Designing a nanobody against an ArsR family regulator

The target is an ArsR family DNA-binding transcriptional regulator from Rhodospirillaceae.

Target sequence: MNVNVDRLHEHTARAAALLKALGNDRRLLILCSLVDGEKTVGELETKVGLGQSALSQHLARLRRDGLVATRRAAQHIHYRLASTDVLAVIETLAALYCPGGAGPDGLMRGGPPEAPGETAPKGGG

Starting nanobody, numbered sequentially along its chain: QVQLVESGGGLVQAGGSLRLSCAASGFTSDDYSMAWYRQAPGKEREWVAAIFVKLDHIRYADSVKGRFTISRDNAKNTVYLQMNSLKPEDTAVYYCNVLDASEPGKPEDYWGQGTQVTVSA

Here is the predicted structure of the unmutated complex.
């Protein structure tokens, strides 16, 4: 292993916090929906399929962790991705679970079509 | 302290082109995004285009896809918006925005003063 252990300790807490924030299917969907641009709370409710109370709890967690940021415009609050680390992880997940170039949108469209090393192979192949 | 200086606005005839620039200074890392927003008379400020600098990840609003191109100068924290095939509907004050996420849990927004773009029919 070529990893410098002293430098890994400096970064481990940050990486673990990121993974804990992403380790929820609802929050992952919220983040995926923000990859292509900012969205209002109403747009997120529709895209993710969550009620306002549940969505607010997840958004509060993501904002506290600095993974999203808000912008106020008139009577709407827009949410945006605030973390390049999240974008990088989401693109990696899309490459693993959505072969065929759907990108992060593929993560949002439902279950994995043929997740690597996950379930029964469609074609054994 | 982060500072943003927009330039390049002006008056142009429909079908013409303009290139906006936004010079950003005061950053200590590359973990930020730069974006263009615009606000037409009587309308809300709306997002136009953005780039996550660290990954060169670029996105456009549907209303400008194919006509506008965002780019940046690798040697400087400067982002450009090349606006082609301009329409009177593109008339607005264009604002540069930086979202600085270098401090975990503390993303901070910075806005420029805006530059006027006027597209005559």
């Amino acid at each position: 292993m070529n990893v410098n252990v002293d430098r890994l300790h400096e970064h481990t807490a940050r990486a673990a916090a990121l993974l804990k924030a992403l380790g929820n299917d609802r929050r992952l969907l919220i983040l995926c929906s923000l990859v292509d641009g900012e969205k209002t709370v109403g747009e997120l409710e529709t895209k993710v399929g969550l009620g306002q109370s549940a969505l607010s709890q997840h958004l509060a967690r993501l904002r506290r962790d600095g993974l999203v940021a808000t912008r106020r415009a008139a009577q709407h609050i827009h949410y945006r991705l605030a973390s390049t680390d999240v974008l990088a992880v989401i693109e990696t997940l899309a490459a693993l679970y959505c072969p065929g170039g759907a990108g992060p949108d593929g993560l949002m469209r439902g279950g994995p079509p043929e997740a690597p090393g996950e379930t029964a192979p469609k074609g054994g192949g | 302290q982060v500072q943003l200086v927009e330039s390049g606005g002006g008056l142009v005839q429909a079908g013409g082109s303009l290139r906006l620039s936004c010079a950003a200074s005061g950053f200590t890392s590359d973990d930020y995004s730069m974006a263009w927003y615009r606000q037409a008379p009587g309308k809300e400020r709306e997002w136009v285009a953005a780039i996550f600098v660290k990954l060169d990840h670029i996105r456009y609003a549907d209303s400008v896809k194919g006509r506008f191109t965002i780019s940046r100068d690798n040697a400087k924290n400067t982002v450009y918006l090349q606006m082609n095939s301009l329409k009177p509907e593109d008339t607005a004050v264009y604002y540069c925005n930086v979202l600085d996420a270098s401090e975990p849990g503390k993303p901070e927004d910075y806005w420029g003063q805006g530059t006027q773009v006027t597209v005559s029919a």

Every structure and binding outcome here is a computer prediction, not a measurement.

Trial 1. In the model, does swapping the binder's CDR3 leucine 99 to tyrosine tighten or loosen the complex?

Result: It greatly loosens the predicted complex. Leu99 rests against the target's Ala69, Arg80 and Ala82, but with tyrosine the model finds no convincing placement for the binder. The large ring probably does not fit there.

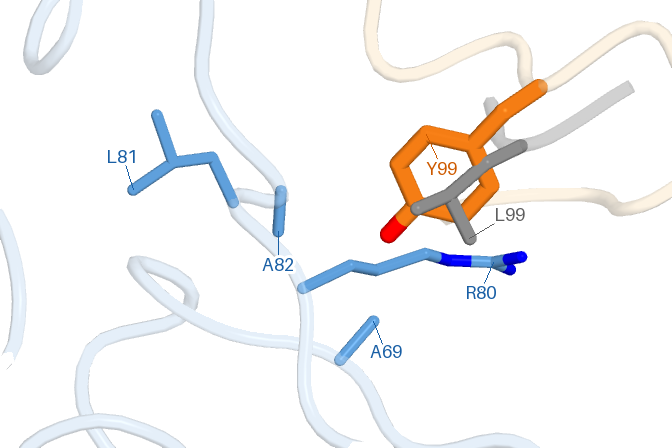
Leucine 99 to tyrosine near the target's Ala69, Arg80 and Ala82, with the old side chain gray, the new one orange and target residues blue. Each close-up shows one of several predicted models, with close polar atoms joined by dashes; the text goes by what most predictions agree on, which may be fewer bonds.

Trial 2. How does phenylalanine 52 to tyrosine, in CDR2, affect recognition of the target?

Result: Predicted recognition suffers. Phe52 lies against the target's Leu81, Thr84 and Leu87. Tyrosine loses Leu81, and the binder's Leu55 loses Thr84. The added hydroxyl may crowd this largely nonpolar patch.

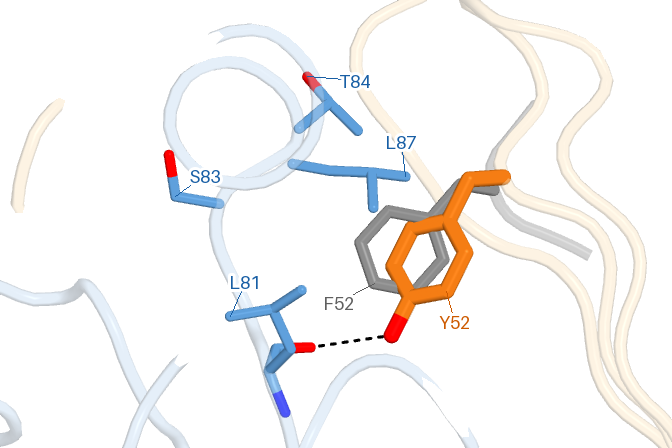
Phenylalanine 52 to tyrosine near the target's Leu81, Thr84 and Leu87.

Trial 3. Does lysine 54 to threonine, in CDR2, compromise recognition?

Result: Yes, predicted recognition is severely compromised, and no reliable binding arrangement emerges. Lys54 only grazes the target's Thr84, so its contacts do not explain so large a loss.

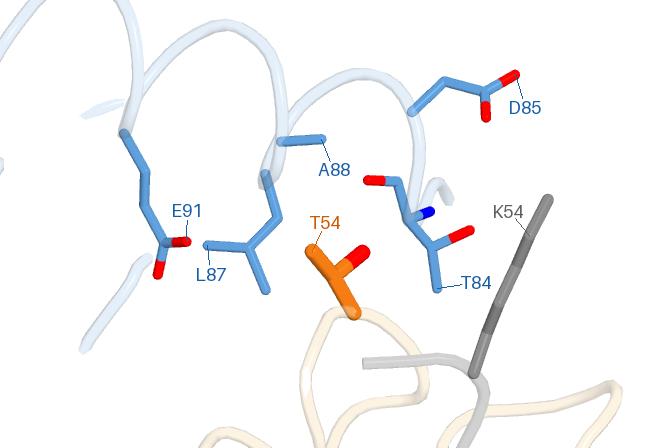
Lysine 54 to threonine, overlaid on the earlier design's pose, near the target's Thr84, Asp85 and Glu91.

Trial 4. What is the predicted binding consequence of aspartate 109 to asparagine, in CDR3?

Result: Decline. Asp109 forms a salt bridge with the target's Arg80, while the similarly shaped but neutral asparagine only brushes Ala69, Thr70 and Arg80. The binder's Asn97 gains a hydrogen bond to Arg80, which apparently cannot replace the charge pairing.

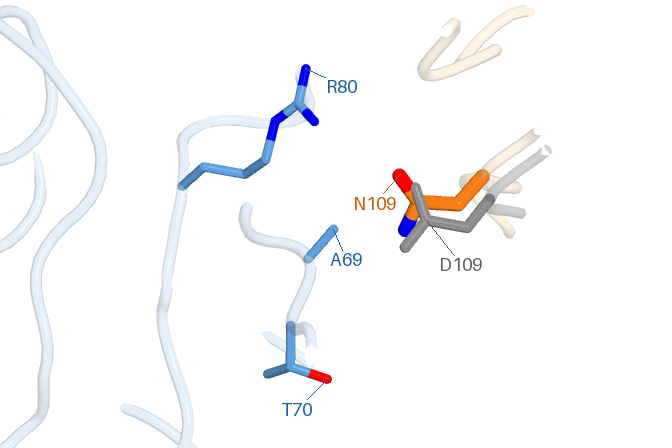
Aspartate 109 to asparagine near the target's Ala69, Thr70 and Arg80.

Trial 5. Is tyrosine 32 to lysine, in CDR1, a help, a hindrance or neither?

Result: A help to predicted binding. Tyr32 has no consistent contact with the target, and lysine just skims its Thr84. Elsewhere, the binder's His57 gains contact with the target's Glu91, so the benefit may be indirect. This variant becomes the best design so far, and Lys32 is carried forward.

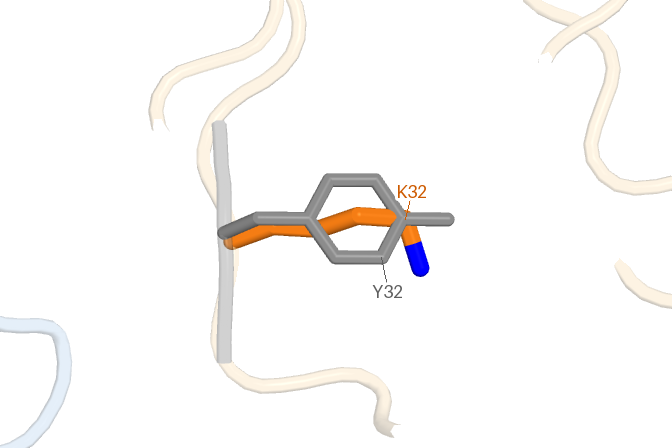
Tyrosine 32 to lysine, with no target residue close enough to be drawn.

Trial 6. Which is predicted to bind more strongly, the best design so far or its variant with histidine 57 to tyrosine, in CDR2?

Result: Neither; they look about equivalent. His57 touches the target's Leu87 and Glu91 and hydrogen-bonds to the latter. Tyrosine gives up that bond but keeps both neighbours and reaches Val35, while the binder's Glu44 gains a hydrogen bond to the target's His78. Gains and losses may cancel, and His57 stays.

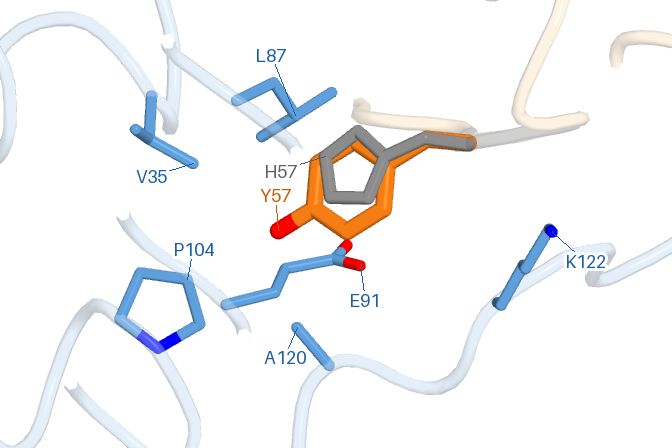
Histidine 57 to tyrosine near the target's Val35, Leu87 and Glu91.

Trial 7. Does lysine 54 to glutamine, in CDR2, tighten or loosen the modelled complex?

Result: It loosens it sharply. Lys54 now sits against the target's Thr84, and glutamine leaves the model without a dependable fit. Glutamine keeps much of lysine's length but, like threonine, lacks its charge. Attraction to the target's nearby Asp85 could matter, although no salt bridge appears.

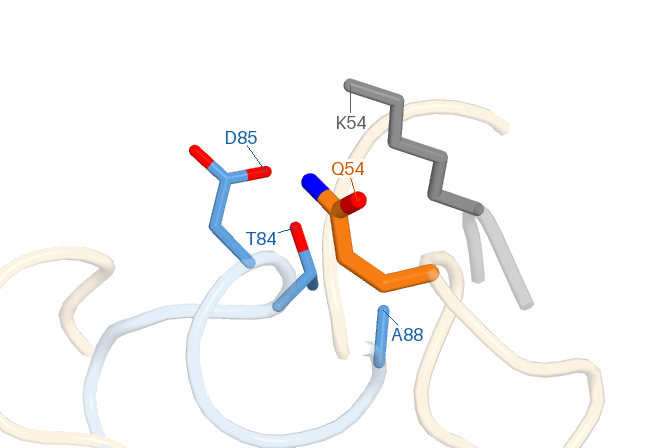
Lysine 54 to glutamine, overlaid on the earlier design's pose, near the target's Thr84, Asp85 and Ala88.

Trial 8. What does leucine 99 to alanine, in CDR3, do to recognition?

Result: Predicted recognition suffers badly, with no trustworthy placement of the binder. Alanine is probably too short to span the target's Ala69, Arg80 and Ala82 as leucine does. Together with the tyrosine result, this suggests a need for a medium-sized nonpolar side chain.

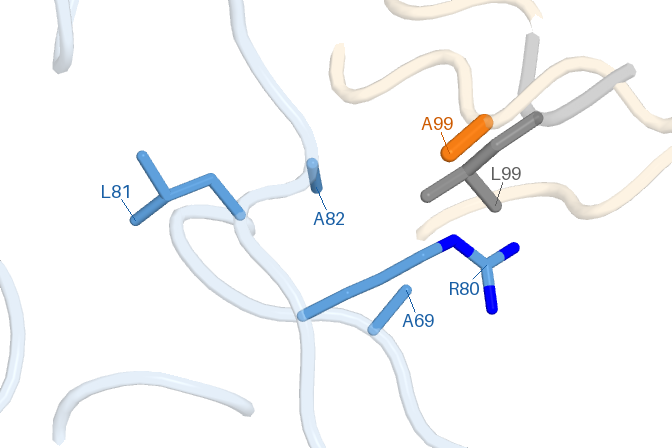
Leucine 99 to alanine near the target's Ala69, Arg80 and Ala82.

Trial 9. Does glycine 105 to asparagine, in CDR3, compromise recognition?

Result: No, predicted recognition is essentially unaffected. Gly105 lightly brushes the target's Arg64, Asp65 and Gly66, and asparagine settles against Asp65. This contact, probably at the edge of the interface, seems to add little, so Gly105 stays.

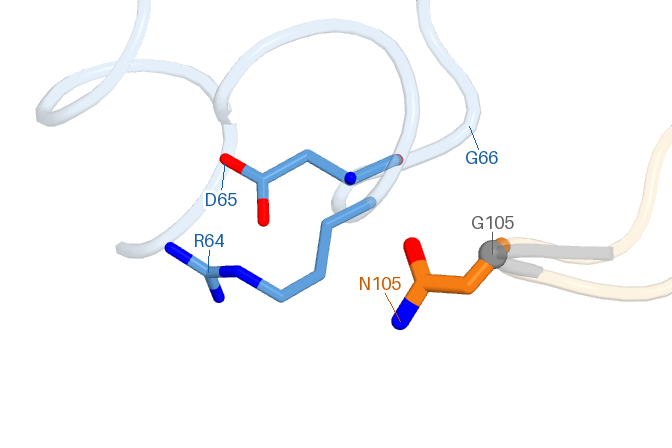
Glycine 105 to asparagine near the target's Arg64, Asp65 and Gly66.

Trial 10. What verdict describes the predicted effect of CDR3's leucine 99 to tyrosine, now with Lys32 present?

Result: Decline, and a steep one. Leucine's contacts with the target's Ala69, Arg80 and Ala82 again give way to an uncertain placement. The change in CDR1 does not appear to make the ring any easier to accommodate.

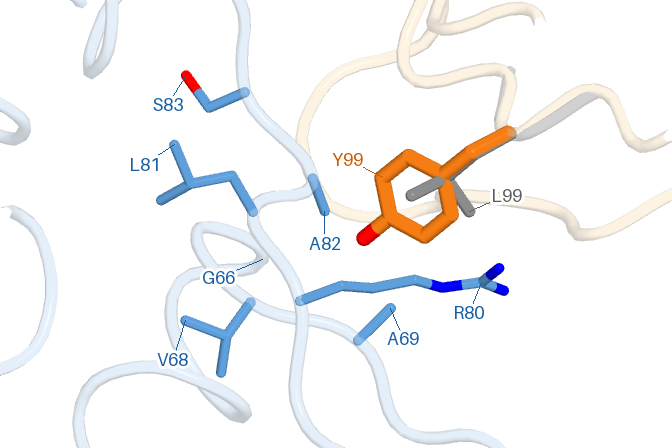
Leucine 99 to tyrosine, overlaid on the earlier design's pose, near the target's Ala69, Arg80 and Ala82.

Trial 11. What is the verdict on alanine 101 to methionine, in CDR3: help, hindrance or neither?

Result: A help, the model predicts. Ala101 scarcely reaches the target's Ala82, whereas methionine lies against both Ala82 and Ser83. The binder's Glu44 also gains contact with the target's His76. A long, flexible, nonpolar chain likely covers loop surface that alanine leaves open. The best design so far now carries Met101 as well as Lys32.

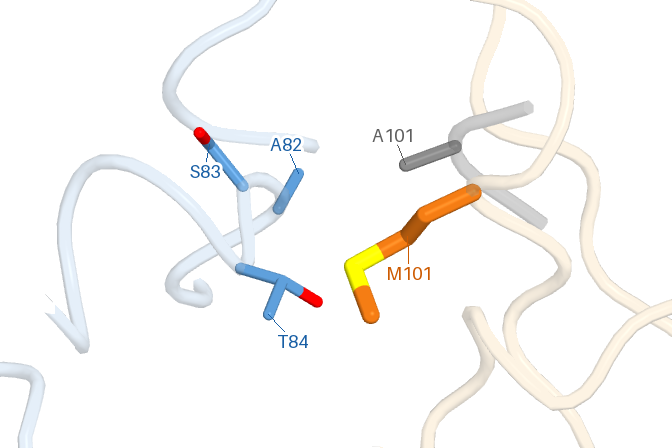
Alanine 101 to methionine near the target's Ala82, Ser83 and Thr84.

Trial 12. How does asparagine 97 to glutamine, in CDR3, rank against the best design so far?

Result: Their predicted binding is about equal. Both amides only graze the target's Arg80, so the extra length seems to offer little. The binder's Arg59 gains a hydrogen bond to the backbone of the target's Val35, and the binder's Pro104 meets the target's Arg14, without a clear benefit. Asn97 stays.

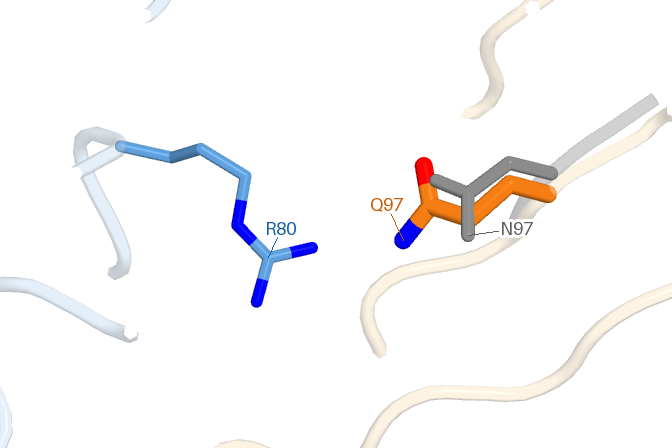
Asparagine 97 to glutamine near the target's Arg80.

Trial 13. In the model, is the complex tighter or looser after leucine 55 to glycine, in CDR2?

Result: It is looser. Leu55 covers Thr84, Leu87 and Ala88 on a target helix, while glycine makes no lasting contact. The binder's Phe52 picks up Thr84, but its Asp31 loses a hydrogen bond to that residue and its Met101 loses the target's Ser83. Removing the nonpolar side chain probably unsettles the neighbouring loops too.

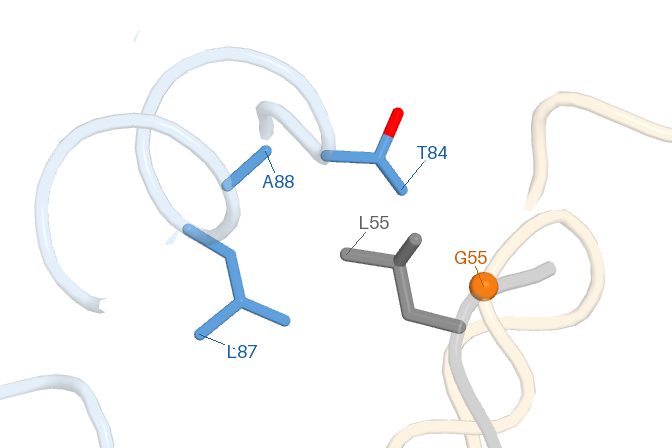
Leucine 55 to glycine near the target's Thr84, Leu87 and Ala88.

Trial 14. How well is the target recognised after glycine 105 to arginine, in CDR3?

Result: Predicted recognition looks much the same. Glycine just skims the target's Gly66, and arginine leans on Asp65 without forming a salt bridge, despite their opposite charges. As with asparagine, reaching Asp65 appears to bring little, and Gly105 stays.

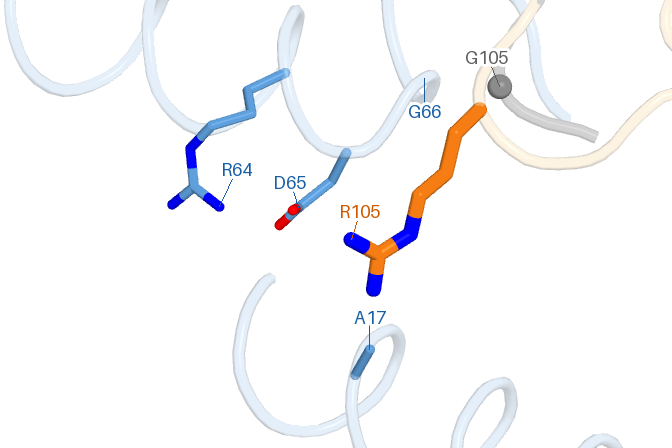
Glycine 105 to arginine near the target's Arg64, Asp65 and Gly66.

Trial 15. Is recognition compromised by phenylalanine 52 to histidine, in CDR2?

Result: No, predicted recognition is about the same. Phe52 contacts the target's Leu81 and Leu87. Histidine keeps Leu87 and trades Leu81 for contact and a hydrogen bond with Thr84. The binder's Trp47 loses the target's Asp36, and its His57 loses the hydrogen bond to the target's Glu91. Tyrosine also lost Leu81, so histidine may fare better through its smaller ring and new bond. Phe52 stays.

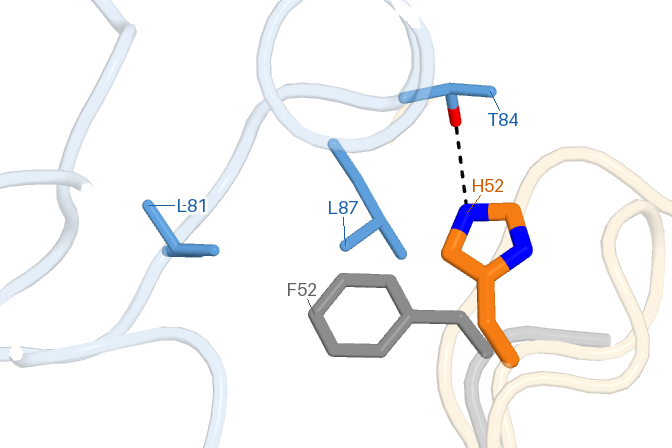
Phenylalanine 52 to histidine near the target's Leu81, Thr84 and Leu87.

The best design overall combines tyrosine 32 to lysine with alanine 101 to methionine. It is predicted to bind far better than the start, with moderate confidence in the modelled interface.

Final sequence: QVQLVESGGGLVQAGGSLRLSCAASGFTSDDKSMAWYRQAPGKEREWVAAIFVKLDHIRYADSVKGRFTISRDNAKNTVYLQMNSLKPEDTAVYYCNVLDMSEPGKPEDYWGQGTQVTVSA

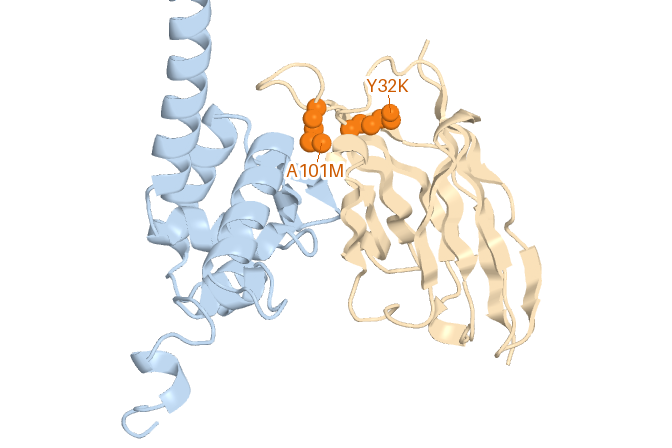
The whole final complex, with the target pale blue, the binder pale orange and the side chains that differ from the start as orange spheres.

What does this target want from a binder? Around its Ala69, Arg80 and Ala82, the predictions favor a medium-sized nonpolar leucine at binder position 99 and a negative charge at 109 to pair with Arg80. A longer methionine at 101 extends the coverage to the target's Ser83.

Around the target's Thr84, Leu87 and Ala88, they favor nonpolar leucine at binder position 55, lysine at 54, a compact ring such as phenylalanine or histidine at 52, and histidine or tyrosine at 57. Lysine is preferred to tyrosine at 32, perhaps indirectly. The binder's framework residues Tyr37, Glu44, Arg45, Trp47 and Trp111 also contact the target, as do Asp31, Arg59 and Pro107 in its loops, but none of these was varied.

The predictions most strongly discourage tyrosine or alanine at binder position 99 and threonine or glutamine at 54, followed by tyrosine at 52, glycine at 55 and asparagine at 109. The swaps tried at 97 and 105 make little predicted difference.